The target is a DUF2493 domain-containing protein from Pseudomonadota. The site is a mostly helical surface with adjoining loops, where alanines and leucines lie among charged residues, and the binder is a helical minibinder of 65 residues. All structures and binding effects described here are computed predictions, and none was measured experimentally.

Target sequence: MRVLVCGGRELNPSLVWHWLESHATEECADALGRAQHVLITHVMQGGATGADAGAEQWALSSGIPVSSFRADWEQYGRQVGPLRNTRMLAEGRPDAVIAFPGGAGTADMVRKARAAGLPVVEARI

Starting binder sequence: MSRTLRIIREVMREYFPNDPEEAERNARKLAEYVEEEPGATDPEIRQLAELSARHIRRKLEAAAQ

Structure prediction before any mutation:
Amino acid sequence: MRVLVCGGRELNPSLVWHWLESHATEECADALGRAQHVLITHVMQGGATGADAGAEQWALSSGIPVSSFRADWEQYGRQVGPLRNTRMLAEGRPDAVIAFPGGAGTADMVRKARAAGLPVVEARI
Amino acid sequence: MSRTLRIIREVMREYFPNDPEEAERNARKLAEYVEEEPGATDPEIRQLAELSARHIRRKLEAAAQ
Repeated sequence: MRVLVCGGRELNPSLVWHWLESHATEECADALGRAQHVLITHVMQGGATGADAGAEQWALSSGIPVSSFRADWEQYGRQVGPLRNTRMLAEGRPDAVIAFPGGAGTADMVRKARAAGLPVVEARI
Repeated sequence: MSRTLRIIREVMREYFPNDPEEAERNARKLAEYVEEEPGATDPEIRQLAELSARHIRRKLEAAAQ
């Protein structure tokens, strides 16, 4: 299954890493109604600090392919965040979203994912 | 009718050809959030609608087992 990770850029990446290692496969498989032995085969994240960095570190240490969807801040500025979230969904084609605590960008991703019918796992750390 | 809703509706009707009420409901739900983003291109809107339709269909098939 393909998993998109989002959350606050001020989160501790090590705590995000630990949560993903402990819970990501089971929580996403349960949210999809799949057997718990279905593996995560791809991770998508937004290229920021915090949750995104923790997800990248987790995927790399686990041997899982990871994609970074960085916003082009020089071309589009801060208003590019919501468009980047739409592109992550459209191009990344995740099966599930893991949302760590975050701000408006995380809330935007969660709303879009749910409107698209994707399961959203809310991670507490 | 907006360009965004038209694109999404076209995709949803393709994925739910025998249930036009399901197709319309899914299309309007998704369009509500995408229409607030003037920078999204037609291919991006279509890709998002296809992602949505596949996941909704998968969920309906799982519920029918």

Helix 2 of the binder places K29, L30 and Y33 around target A115, and E37 in the following loop reaches target T86 and K112. Binder helix 3 runs from target R87 past L89 and A90 toward A116 and L118. Each step modifies the best design so far and is compared with it.

## Step 1: Y33L/L51F

The Y33L/L51F variant is expected to be a much weaker binder than the starting design. Binder Y33 originally rests against target R111 and A115, and L51 against target L89, R93 and L118. With a ring removed at one position and added at the other, the binder cannot be placed reliably. The two effects cannot be separated.

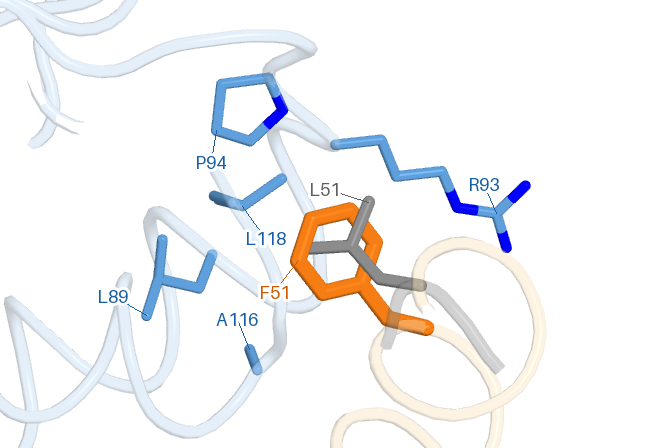
L51F near target L89, R93 and L118, with the old side chain gray, the new one orange and target residues blue. Throughout, dashed lines are the polar contacts of just the one model drawn; some don't hold up in repeat predictions, and the text doesn't count them.

## Step 2: E37L

E37L gives a much poorer predicted binder. The loop glutamate touches target P82, hydrogen-bonds to T86 and forms a salt bridge with K112, although it lies near the acidic D108. Leucine can make neither polar interaction, which may explain why no dependable complex emerges.

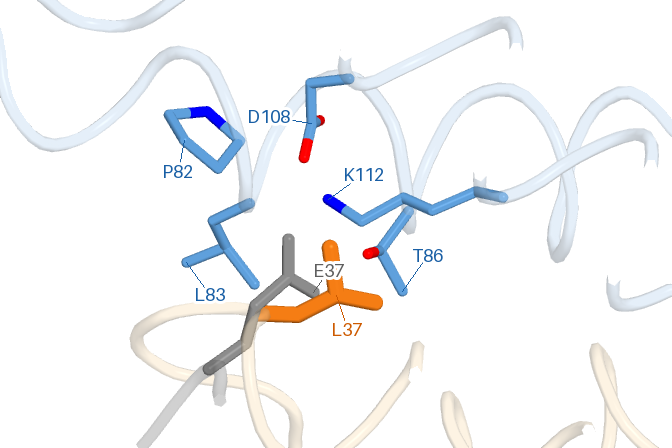
E37L overlaid on the earlier pose, with target P82, T86, D108 and K112.

## Step 3: L51R

With L51R in helix 3, the design is expected to be a far weaker binder. The leucine sits among target L89, L118 and R93, whereas the variant has no well-defined position. Arginine probably fits badly because it brings a positive charge to two nonpolar side chains and another arginine.

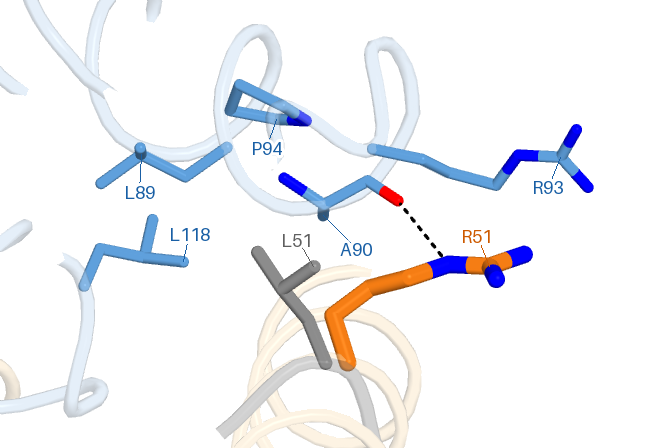
L51R beside target L89, R93 and L118.

## Step 4: S52L

S52L yields a far poorer predicted binder. This helix 3 serine lies against target A116 and hydrogen-bonds to its backbone. Leucine removes the hydroxyl and adds bulk, and either change could account for the uncertain placement of the variant.

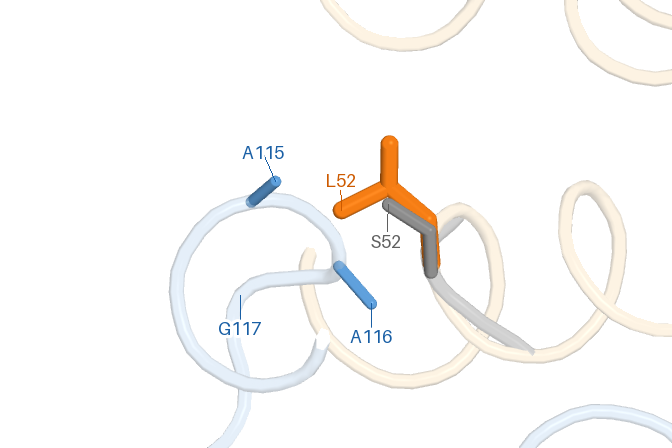
S52L next to target A115, A116 and G117.

## Step 5: S52T

The S52T variant is also expected to be a much weaker binder. Threonine has a hydroxyl that could in principle reach the backbone of target A116, yet no reliable binding mode is found. Its extra methyl group may crowd the contact or turn the hydroxyl away.

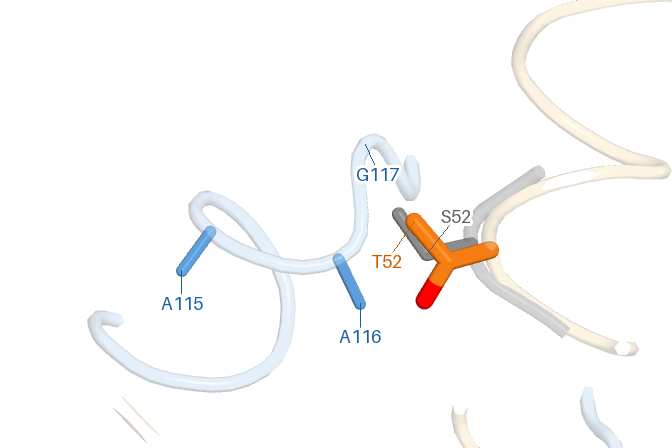
S52T with target A115, A116 and G117.

## Step 6: R9L

R9L produces a better predicted binder. Position 9 lies in binder helix 1, where neither arginine nor leucine makes lasting contact with the target, so the contacts do not explain the gain. An effect on the binder's own fold is possible. R9L is carried forward.

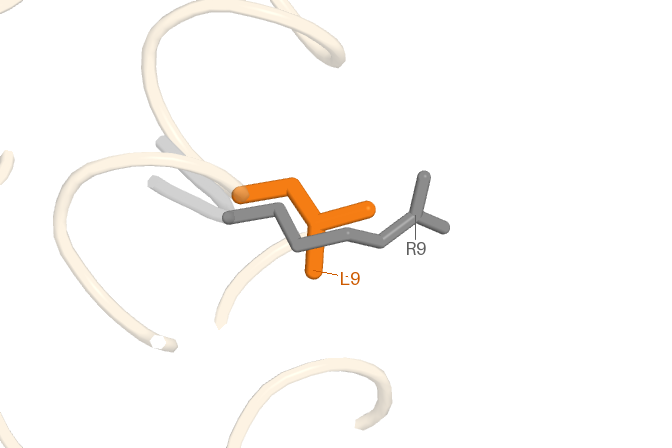
R9L, with no target residue close enough to be drawn.

## Step 7: L30I

Adding L30I makes a much poorer predicted binder than the R9L design. L30 in helix 2 covers target A115 and A116, and with isoleucine the binder no longer docks convincingly. The two residues are equal in size, which points to shape: isoleucine branches nearer the backbone and may suit the helix or the alanine surface less well.

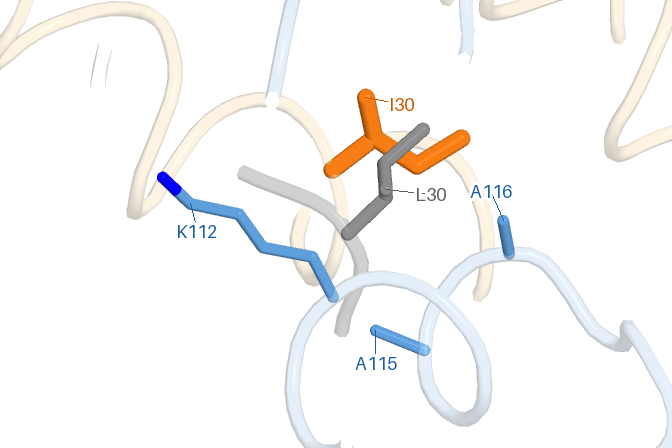
L30I near target K112, A115 and A116.

## Step 8: S52I/I56L

The double substitution S52I/I56L is expected to give a far weaker binder. Beforehand, binder S52 hydrogen-bonds to target A116, while I56 only grazes target A116 and G117. Afterward, the arrangement of the complex is uncertain. Losing the serine is a plausible cause given steps 4 and 5, but this pair isolates neither substitution.

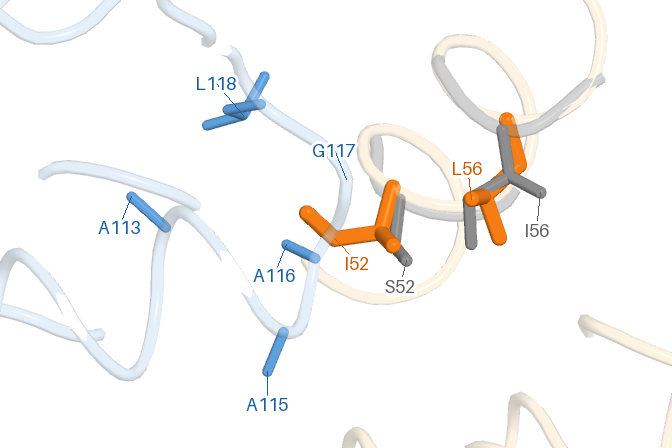
S52I/I56L overlaid on the earlier pose, with target A115, A116, G117 and L118.

## Step 9: H55F

H55F results in a much poorer predicted binder. In the best design so far, this helix 3 histidine contacts target D95 and L118 and hydrogen-bonds to the backbone of P94. Phenylalanine keeps a ring but lacks the nitrogens needed for that bond, a possible reason the variant finds no clear position on the target.

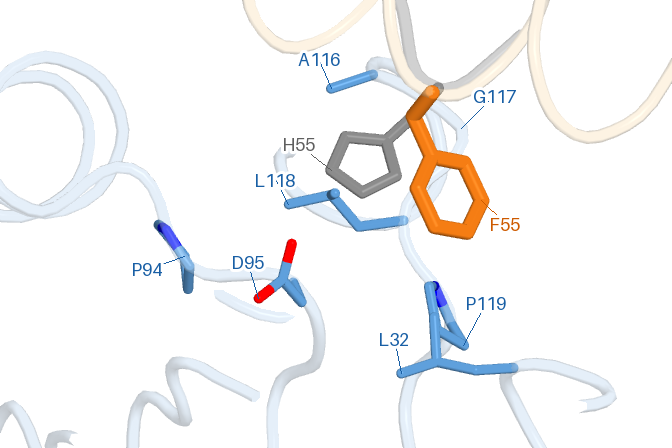
H55F beside target P94, D95 and L118.

## Step 10: S52W

With S52W, the design is expected to be a much weaker binder. The largest side chain replaces the serine that bonds to target A116, and no trustworthy complex is predicted. There is probably too little room for an indole ring so near the target backbone.

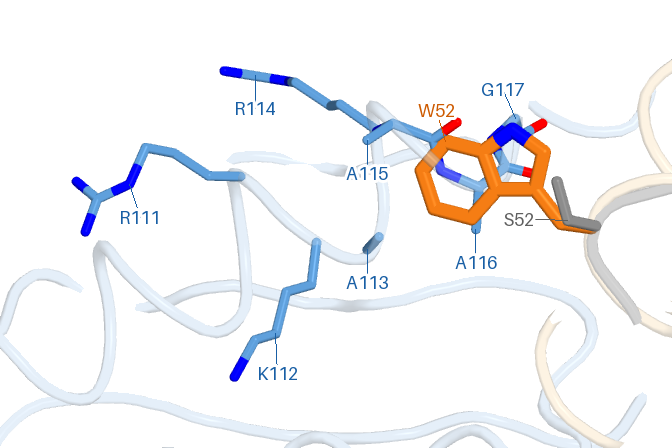
S52W overlaid on the earlier pose, with target residues R111 to G117.

## Step 11: S52I

S52I alone gives a far poorer predicted binder. Isoleucine cannot reproduce the serine's hydrogen bond to target A116, and the binder again lacks a reliable placement. This substitution is therefore sufficient for a large loss like that in step 8, while the effect of I56L alone remains unknown.

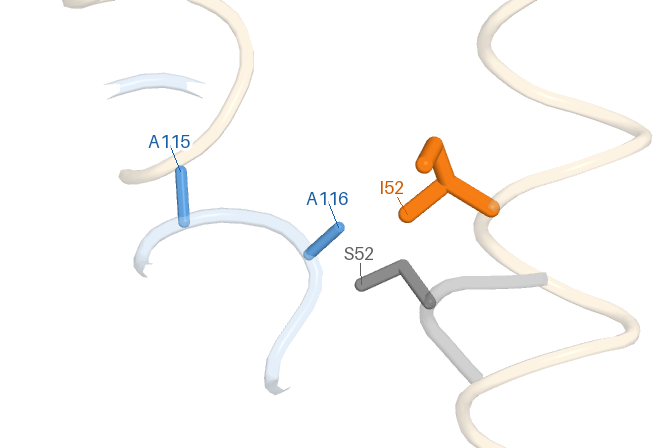
S52I next to target A115 and A116.

## Step 12: L48I

The L48I variant is expected to be a far weaker binder. L48 in helix 3 lies against target L89, whereas the isoleucine variant has no well-supported binding mode. As at binder position 30, hydrophobicity alone appears insufficient, and the point at which the side chain branches seems to matter.

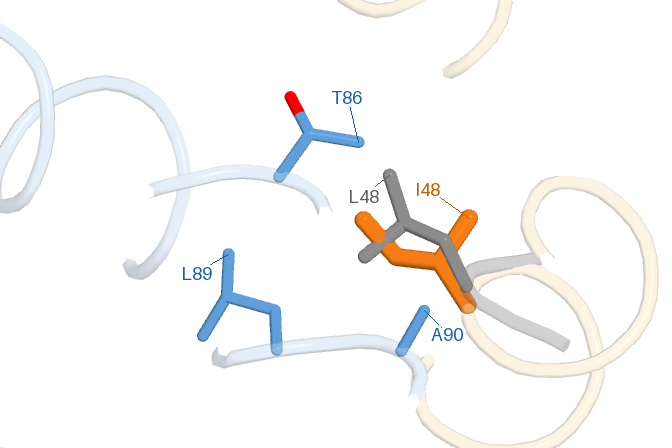
L48I near target T86, L89 and A90.

## Step 13: E37D

E37D makes a poorer predicted binder. Aspartate retains the contact with target P82, the hydrogen bond to T86 and the salt bridge with K112. It also touches target L83 and is no longer close to D108, so the contacts offer no clear reason for the decline. The shorter side chain may make the same bonds with less favorable geometry.

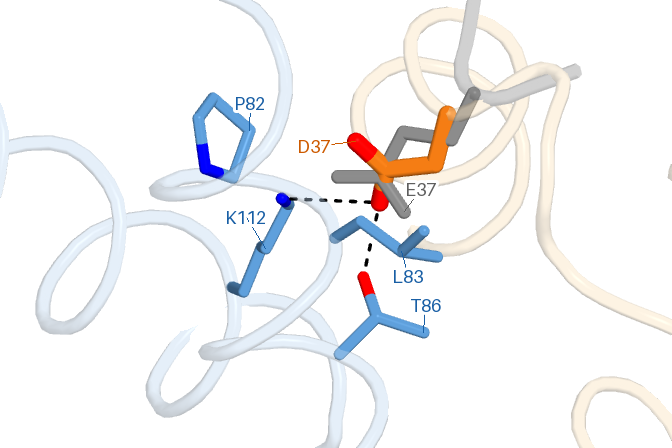
E37D with target P82, L83, T86 and K112.

## Step 14: E37D/L51M

Together, E37D/L51M are expected to give a much weaker binder. Binder D37 still engages target P82, T86 and K112, and M51 meets target L89, R93 and L118 just as leucine does. The loss is larger than with E37D alone, suggesting that methionine adds a cost, perhaps because its flexible chain fits less snugly.

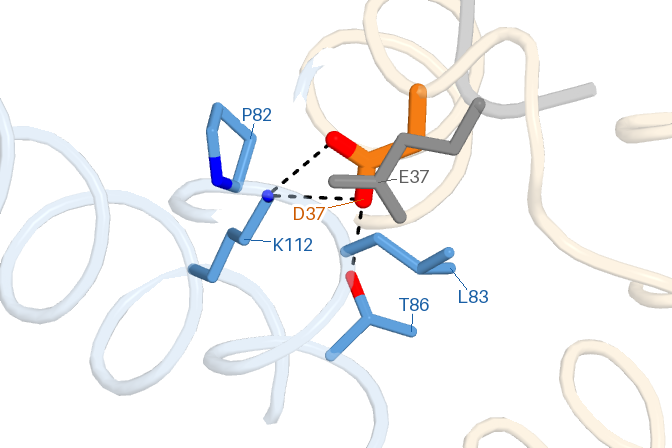
E37D in the double variant, beside target P82, L83, T86 and K112.

## Step 15: Y33R/P43E

The Y33R/P43E variant is expected to be a stronger binder. R33 keeps the tyrosine's contacts with target R111 and A115 and adds one with K112. Packing by its long side chain may offset the nearby like charge of target R111. Binder position 43 has no consistent target contact before or after, although replacing proline could affect the start of helix 3. Neither substitution can be credited alone, and both are carried forward with R9L.

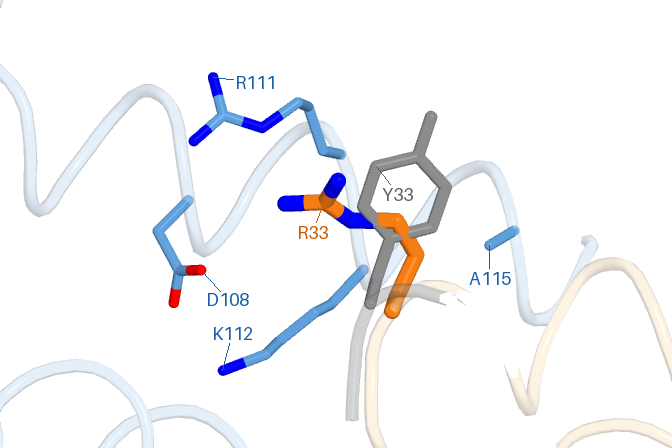
Y33R near target D108, R111, K112 and A115.

## Step 16: K29W/E37I

K29W/E37I yields a much poorer predicted binder than the R9L/Y33R/P43E design. Binder K29 had rested on target A115, and E37 had bonded to target T86 and K112, but the variant cannot be positioned with confidence. Losing those polar interactions would be consistent with step 2, though the bulky tryptophan may also contribute.

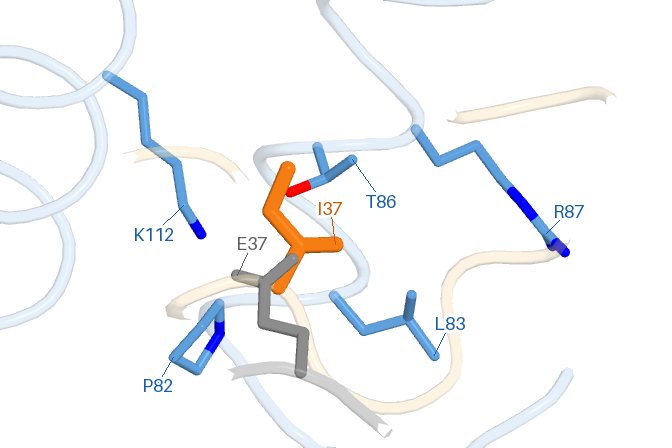
E37I overlaid on the earlier pose, with target P82, T86 and K112.

## Step 17: E44L

E44L gives a better predicted binder. The helix 3 glutamate forms a salt bridge with target R87 but also sits near the acidic E91. Leucine instead lies against target T86, R87, A90 and E91, while binder R33 loses its contact with target A115. Broader packing and relief of charge repulsion probably outweigh the lost interactions, and E44L is retained.

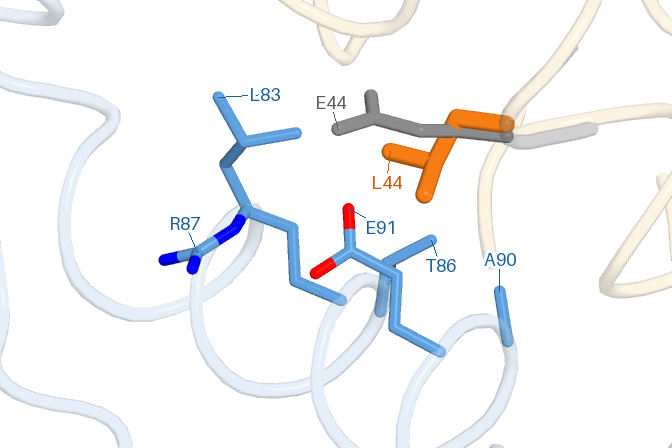
E44L among target T86, R87, A90 and E91.

## The resulting design and its interface

The best design overall carries R9L/Y33R/P43E/E44L. It is expected to be a much stronger binder than the starting design, and its interface is predicted with confidence.

Final binder sequence: MSRTLRIILEVMREYFPNDPEEAERNARKLAERVEEEPGATDELIRQLAELSARHIRRKLEAAAQ

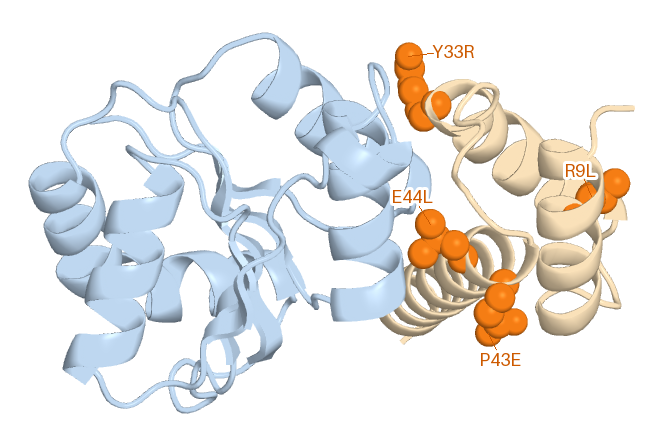
The final complex, with the target pale blue, the binder pale orange and the side chains that differ from the start as orange spheres.

The predictions favor a binder with leucines at positions 30, 48 and 51, covering target A115, A116, L89 and L118. A further leucine at 44 is preferred to glutamate beside target A90 and E91. Shape appears to matter as well as hydrophobicity: the results argue against isoleucine at 30 or 48 and against arginine, and probably methionine, at 51. Phenylalanine at 51 fares poorly too, but is tested only alongside Y33L.

Three polar binder residues complete the favored interface. Glutamate at 37 reaches target T86 and K112, with aspartate poorer and leucine far poorer. Serine at 52 bonds to the backbone of target A116, and every larger residue tried there is strongly disfavored, even threonine. Histidine at 55 offers the backbone of target P94 a hydrogen bond that phenylalanine cannot. Beyond these, the predictions favor arginine at 33 together with glutamate at 43, and leucine at 9 away from the interface, in a binder that keeps its central leucines and three polar contacts intact.